Researcher: Which surface are we covering on this target, the translation elongation factor EFTu/EF1A C-terminal domain-containing protein from Nonomuraea?

Target: MSKMDDFQGDQRRLLREMLTSGEPHFEVRLTLVKTEEGGRQGRIVHGYRPQLWIGQRLASGDMIHWDSRLYPRSDRGIKPGETGKALMFLLSLPSAVLQVGEHLEFYEGRRRVAIGEVLSAVNLP

Starting minibinder: MDNFYNFAEDGIFYIYKGDDQIPLVQAKLSDFDSYEELVKYANTKLSKKGYRAFLFKYGFIEVERIQ

Predicted starting complex, target first:
Amino acid sequence: MSKMDDFQGDQRRLLREMLTSGEPHFEVRLTLVKTEEGGRQGRIVHGYRPQLWIGQRLASGDMIHWDSRLYPRSDRGIKPGETGKALMFLLSLPSAVLQVGEHLEFYEGRRRVAIGEVLSAVNLP
Amino acid sequence: MDNFYNFAEDGIFYIYKGDDQIPLVQAKLSDFDSYEELVKYANTKLSKKGYRAFLFKYGFIEVERIQ
């Protein structure tokens, strides 16, 4: 029997270990843009790394994006057009601290793939 | 910036880039004894495309472009 016969279970265990280590993170509600409205063709799953936009712009008008990592609560992920909860980890916190209720947008390059809302913040300084 | 992700379904492990419909890597999990062996296999496919996989913090599988 392979050690890896429950990949999703292993991913949940790793995520639980990360959470119990005190890693700063957020719980968010995500709604993926429908495919026919310009969103992704496929669902998002654990470890998805989109660019986060929280309304910040440079003087040039260019968006200021932040690297993010998303872990949907559902093992099946979140499909285009669906709404679901996820954990969000940021590599660098924005200069502005995200608050509960903050509106979020997620991008792949110039394409918006999801919108969201901060539900909670954990272990932030 | 490249967006990678990986998951498994019905015992098959996949690595995708962005919104591509064809995975970079597809592997039967039961063929491997550890995630280290799985990552080694994935790299036989990824290196030809200029990418590499590795085990990151806590054992998560990550993929990046070779610098």
């Amino acid at each position: 029997m392979s050690k890896m016969d429950d990949f999703q279970g292993d991913q949940r265990r790793l995520l639980r270990e990360m959470l119990t280590s005190g890693e700063p993170h957020f719980e968010v509600r995500l709604t993926l843009v429908k495919t026919e409205e310009g969103g992704r063709q496929g669902r998002i799953v654990h470890g998805y790394r989109p660019q986060l936009w929280i309304g910040q712009r440079l003087a040039s008008g260019d968006m200021i994006h932040w690297d993010s990592r998303l872990y949907p609560r559902s093992d099946r992920g979140i499909k285009p057009g669906e709404t679901g909860k996820a954990l969000m980890f940021l590599l660098s916190l924005p200069s502005a601290v995200l608050q509960v209720g903050e509106h979020l947008e997620f991008y792949e390059g110039r394409r918006r793939v999801a919108i969201g809302e901060v539900l909670s913040a954990v272990n932030l300084p | 910036m490249d967006n990678f992700y990986n998951f498994a379904e019905d015992g098959i492990f996949y690595i995708y880039k962005g919104d591509d419909q064809i995975p970079l890597v597809q592997a039967k999990l039961s063929d491997f004894d550890s995630y280290e062996e799985l990552v080694k296999y994935a790299n036989t496919k990824l290196s030809k495309k200029g990418y590499r996989a590795f085990l990151f913090k806590y054992g998560f599988i990550e993929v990046e472009r070779i610098q």

Modeller: A patch of helix near the N-terminus, with neighbouring loops and strands. Every binding verdict here comes from a computed assessment of a predicted structure, and nothing is measured. Each round is compared with the reference, the best design so far. The starting binder has no reliable placement on the target, so its contacts are unknown.

Researcher: What does A8L+F32Y+F60Y do to the binder?

Modeller: Predicted affinity falls. The binder remains unplaced, so no contacts explain why.

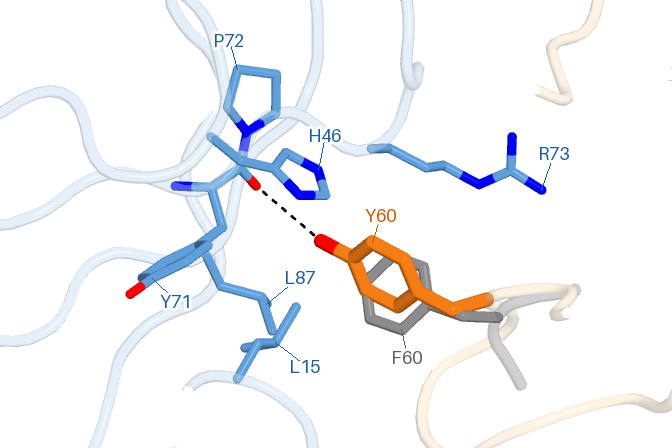
F60Y near target Leu15, His46 and Tyr71, with the old binder overlaid on the new pose, the old side chain gray, the new orange and target residues blue. Here and below, any dashes link polar atoms that lie close in one sampled model; the description keeps to bonds found in a majority of the models.

Researcher: And D19R+F32Y, both in loops?

Modeller: It underperforms in silico, again without a dependable pose. Both rounds include F32Y, but neither isolates it.

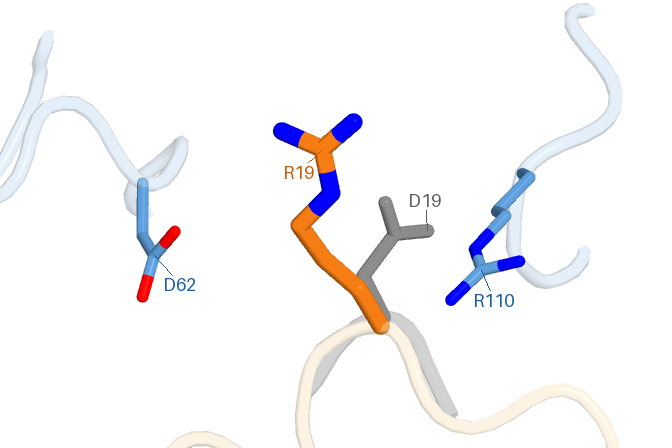
D19R near target Asp62 and Arg110, with the old binder overlaid.

Researcher: G18A adds a methyl group to a loop. Does that matter?

Modeller: Predicted affinity is essentially unchanged, and the placement stays uncertain.

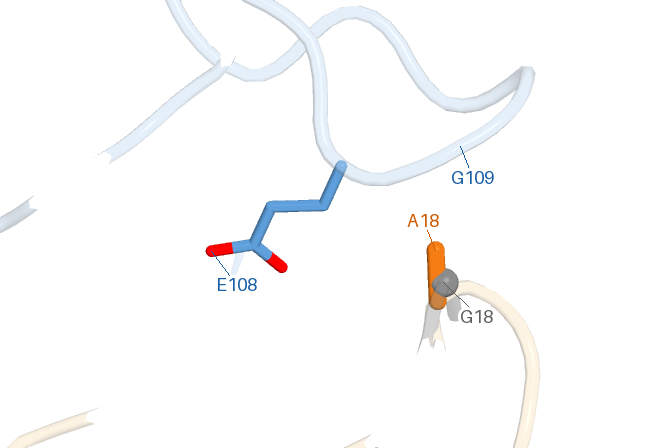
G18A near target Glu108 and Gly109, with the old binder overlaid.

Researcher: What about N3E+Y35M, in a loop and the first helix?

Modeller: The predicted effect is negative, with no trustworthy interface to interpret.

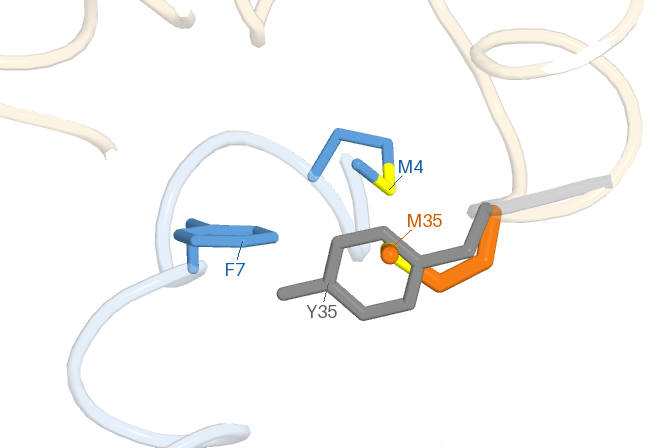
Y35M near target Met4 and Phe7, with the old binder overlaid.

Researcher: And N3Y+Y5E+Y35R, which also changes the first strand?

Modeller: It is far more likely to bind, by the model, and becomes the reference. A definite pose emerges. Binder Tyr3 rests against target Arg49 and Glu108. Binder Glu5 forms a salt bridge with target Arg40 and meets Val45, hydrogen-bonding to its backbone. Binder Arg35 lies against target Met4 and Phe7 and hydrogen-bonds to Gln11. Arginine plausibly suits that spot by pairing a greasy stem with a polar tip, though the substitutions share the credit.

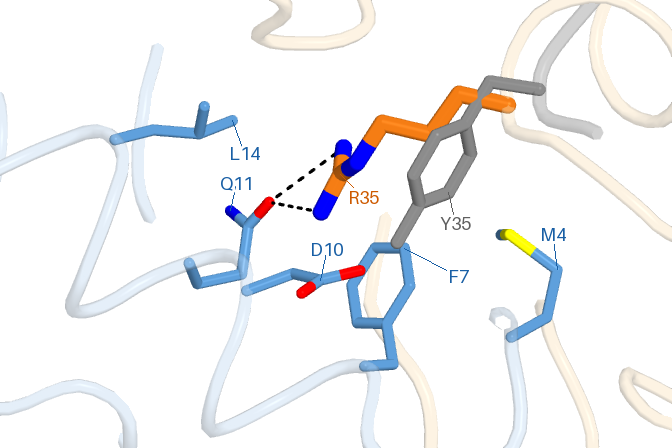
Y35R with target Met4, Phe7, Asp10, Gln11 and Leu14.

Researcher: Y3E replaces the ring lying against target Arg49 and Glu108. What follows?

Modeller: Predicted affinity falls. Binder Glu3 touches only target Glu108, and binder Glu5 loses its hydrogen bond to the target's Val45 backbone. Trading a broad ring for an acid beside another acid is probably unfavorable.

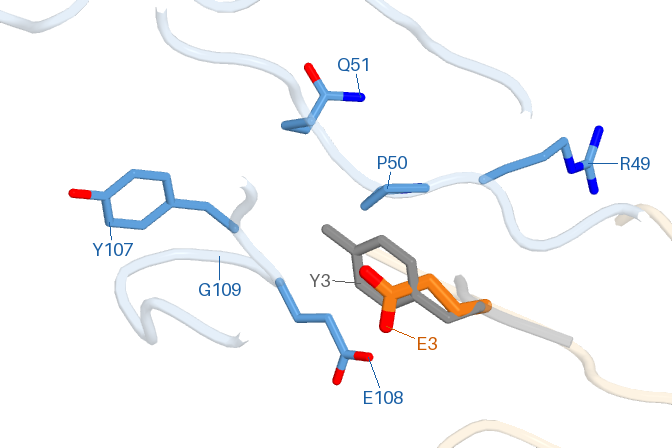
Y3E with target Arg49, Tyr107 and Glu108.

Researcher: Binder Met1 leans on target Gln51. How does M1S fare?

Modeller: About level in silico, so the reference stays. The serine makes no lasting contact, suggesting that the methionine contributes little.

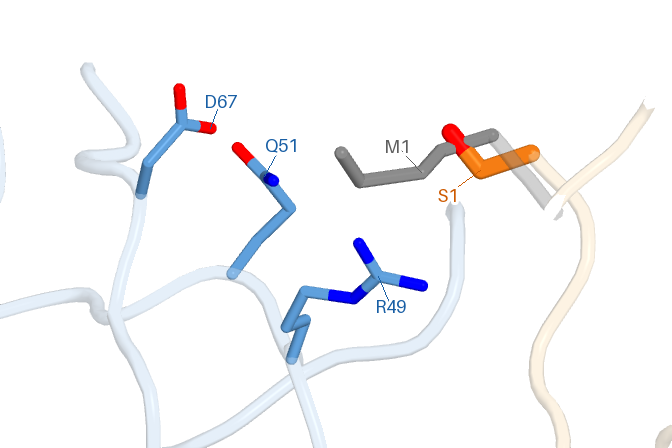
M1S with target Arg49, Gln51 and Asp67.

Researcher: And G18K, where the glycine just grazes target Arg40?

Modeller: The predicted effect is strongly negative, and the pose becomes unreliable. A long, positive side chain may crowd this loop or be repelled by the target's arginines.

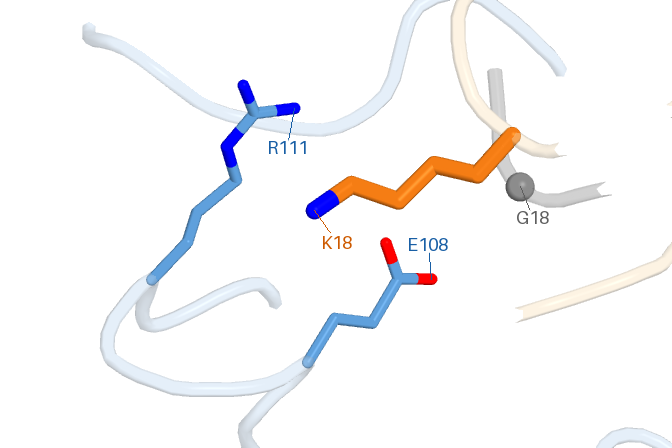
G18K with target Glu108 and Arg111.

Researcher: Consider Y3F+Y58L+E62R. Binder Tyr3 touches target Arg49 and Glu108. Binder Tyr58 lies against target Glu17, Met18 and Ser21, hydrogen-bonding to Ser21 and Glu23. Binder Glu62 pairs with target Arg69 and hydrogen-bonds to Tyr71.

Modeller: That variant is much less likely to bind, by the model, and cannot be placed with confidence. Leucine lacks tyrosine's hydroxyl, and binder Arg62 would face a like charge. Either could hurt, as could Y3F.

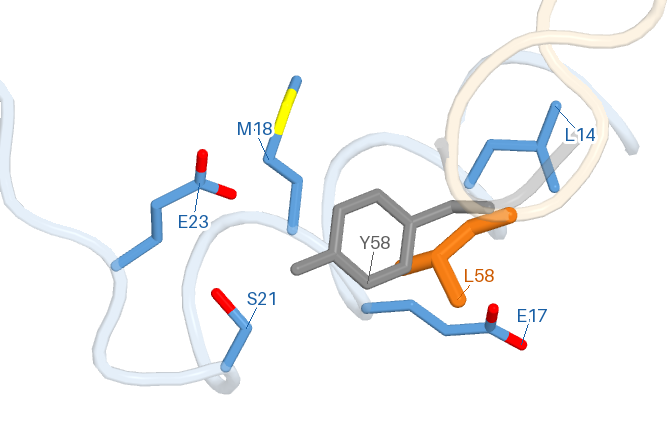
Y58L, overlaid on the earlier pose, with target Glu17, Met18, Ser21 and Glu23.

Researcher: What of E5Y alone? The glutamate holds target Arg40 and Val45.

Modeller: It underperforms in silico. The tyrosine still touches target Val45 but makes neither the salt bridge nor the backbone hydrogen bond. Binder Tyr3 leaves target Arg49, which now pairs with binder Glu62. This arginine-rich loop seems to prefer an acid, so E5Y's reverse likely contributes to the earlier gain.

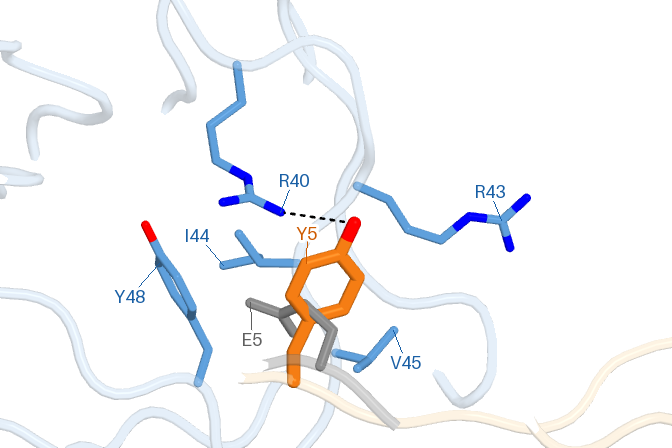
E5Y with target Arg40, Arg43 and Val45.

Researcher: Binder Phe56, on the fourth strand, sits against target Arg69. What does F56N do?

Modeller: Predicted affinity rises sharply, giving a new reference. Binder Asn56 hydrogen-bonds to target Tyr71. Binder Tyr3 shifts from target Arg49 to Tyr48, while binder Glu5 gives up its bonds to target Arg40 and Val45 and engages Gly42 and the Arg43 backbone. A small polar side chain probably fits this polar spot better and lets the interface resettle.

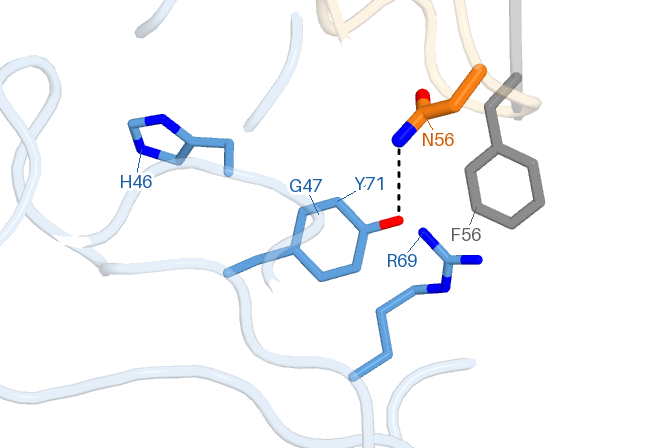
F56N with target His46, Arg69 and Tyr71.

Researcher: How does Y3E fare here, with the ring now on target Tyr48 and Glu108?

Modeller: It underperforms badly in silico. The glutamate only brushes its neighbours. Binder Glu5 trades its salt bridge with target Arg43 for one with Arg40 and touches Val45 again. Binder Tyr58 loses target Tyr71, and binder Glu62 loses target Gly47. The ring apparently steadies contacts well beyond its own.

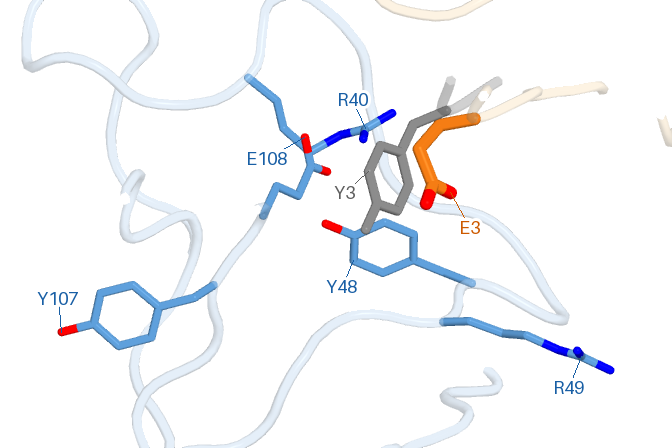
Y3E with target Arg40, Tyr48, Arg49 and Glu108.

Researcher: Take E5R+F7Y+F60V. Binder Glu5 and Phe7 both engage target Arg43, and binder Phe60 nestles among target Gln11, Leu14, Leu15, His46 and Tyr71.

Modeller: Predicted affinity falls steeply, leaving no credible pose. The charge reversal could repel target Arg43, and valine could underfill the pocket, but their effects cannot be separated from each other or from F7Y.

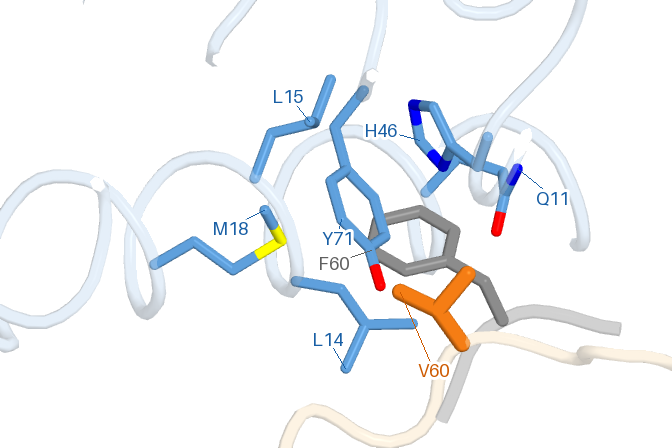
F60V with target Gln11, Leu14, Leu15, His46 and Tyr71.

Researcher: And Q21Y+G59H+I61Q? Binder Gln21 skims target Gln41, binder Gly59 skims target Leu14, and binder Ile61 skims target Phe7 and His46.

Modeller: The model finds it far less likely to bind, and its placement is uncertain. Such light contacts don't explain the loss. Histidine may lack room where glycine sat, or the binder's fifth strand may be disturbed.

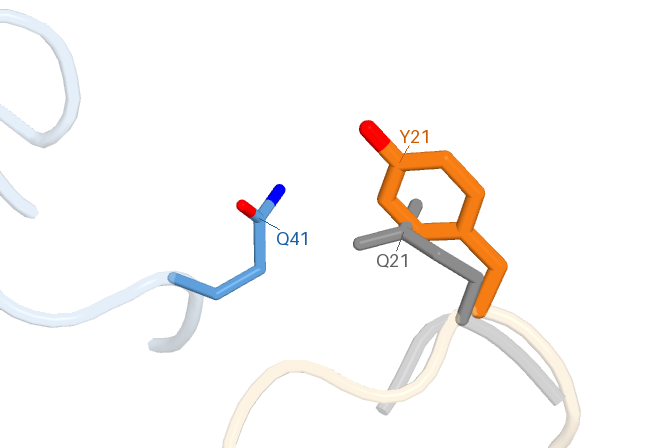
Q21Y, overlaid on the earlier pose, with target Gln41.

Researcher: What about A8N+Y58N+I61Y? Binder Ala8 touches target Phe7, and its backbone hydrogen-bonds to target Gln8. Binder Tyr58 now contacts target Met18, Tyr71 and Phe89 and hydrogen-bonds to Glu23. Binder Ile61 has only those light contacts.

Modeller: The predicted effect is heavily negative, with no settled pose. Losing the well-connected binder Tyr58 is a plausible cause, though the larger side chains at the other positions might also clash.

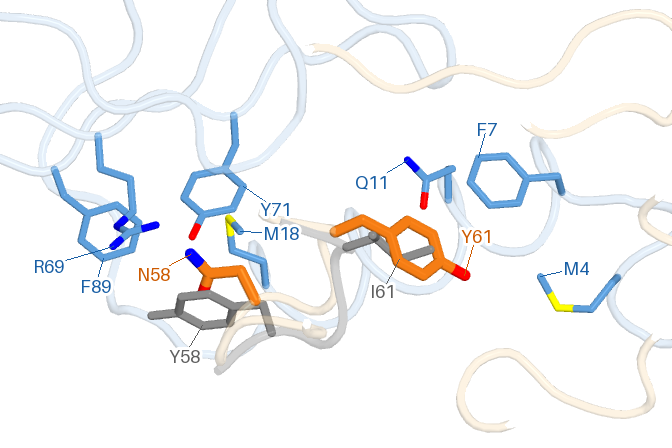
Y58N+I61Y, overlaid on the earlier pose, with target Phe7, Met18, Tyr71 and Phe89.

Researcher: And G18A+E62N? Binder Gly18 has no stable partner, while binder Glu62 touches target Gly47 and forms a salt bridge with Arg69.

Modeller: It outperforms the reference in silico and replaces it. Binder Asn62 keeps target Gly47 and exchanges the salt bridge for a hydrogen bond to the His46 backbone. Binder Ala18 grazes target Arg40, which gains a hydrogen bond from the backbone of binder Phe4, while binder Ala8 loses its bond to target Gln8. A short amide may suit the target's loop backbone. Still, G18A is neutral only in the unplaced starting design, so either substitution could be helping here.

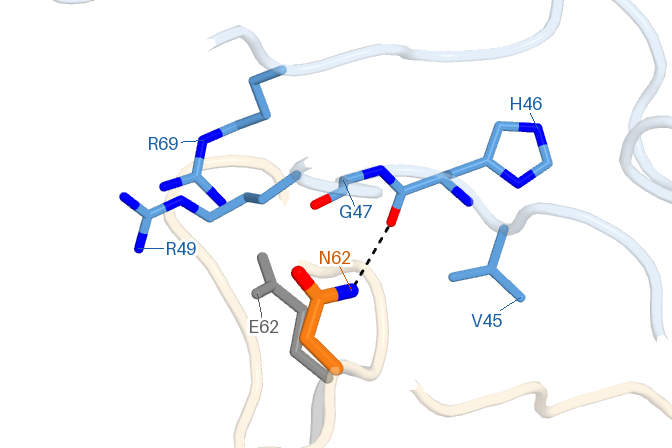
E62N with target His46, Gly47 and Arg69.

Researcher: What happens with L29F+D33E+F60G? Binder Leu29 rests on target Met4 and Phe7, binder Asp33 brushes the target's N-terminus, and binder Phe60 fills its pocket.

Modeller: Predicted affinity falls a long way, and the pose is no longer dependable. Glycine would leave that pocket empty, a likely cost, although the other substitutions may contribute.

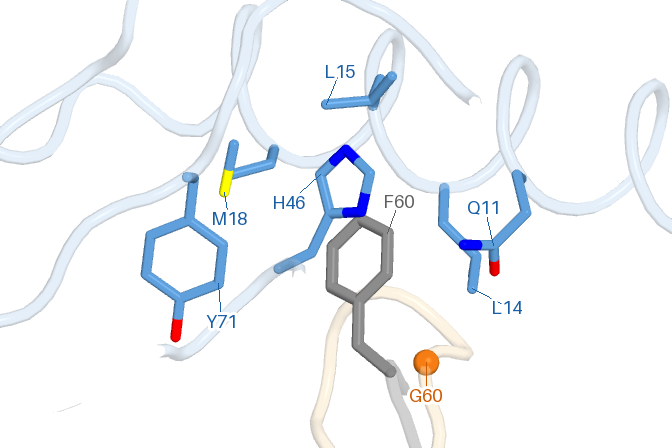
F60G, overlaid on the earlier pose, with target Leu14, Leu15, His46 and Tyr71.

Researcher: Which design comes out best overall?

Modeller: The one carrying N3Y+Y5E+G18A+Y35R+F56N+E62N. It far outperforms the start in silico and has a confidently predicted interface.

Its sequence: MDYFENFAEDGIFYIYKADDQIPLVQAKLSDFDSREELVKYANTKLSKKGYRAFLNKYGFINVERIQ

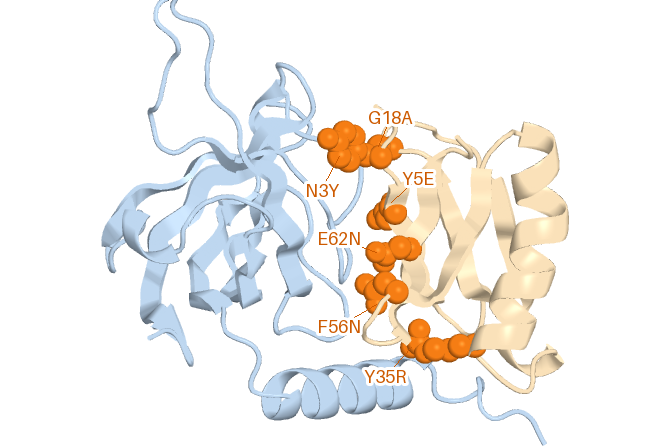
The final complex, with the target pale blue, the binder pale orange and side chains that differ from the start as orange spheres.

Researcher: So what does this target want from a binder?

Modeller: Single substitutions give the clearest evidence. The predictions favor a binder tyrosine at position 3 against target Tyr48 and Glu108, an acid at 5 beside target Arg43, and a small amide at 56 for target Tyr71.

The rest draws on combined substitutions and modelled contacts. Binder Phe60 fills the pocket by target Leu14 and Leu15, and binder Tyr58 spans target Met18, Glu23 and Tyr71. Binder Leu29, Phe13 and Ala8 cover target Phe7, as does binder Arg35, which also pairs with target Asp10. Binder Asn62 reaches the target's His46 backbone, while binder Asp19 and Lys57 form salt bridges with target Arg111 and Glu23, respectively.

On the binder, the predictions argue against glutamate at 3, tyrosine at 5, lysine at 18 and a return to phenylalanine at 56. More tentatively, they favor avoiding arginine at 5 or 62 and keeping the aromatic rings at 58 and 60.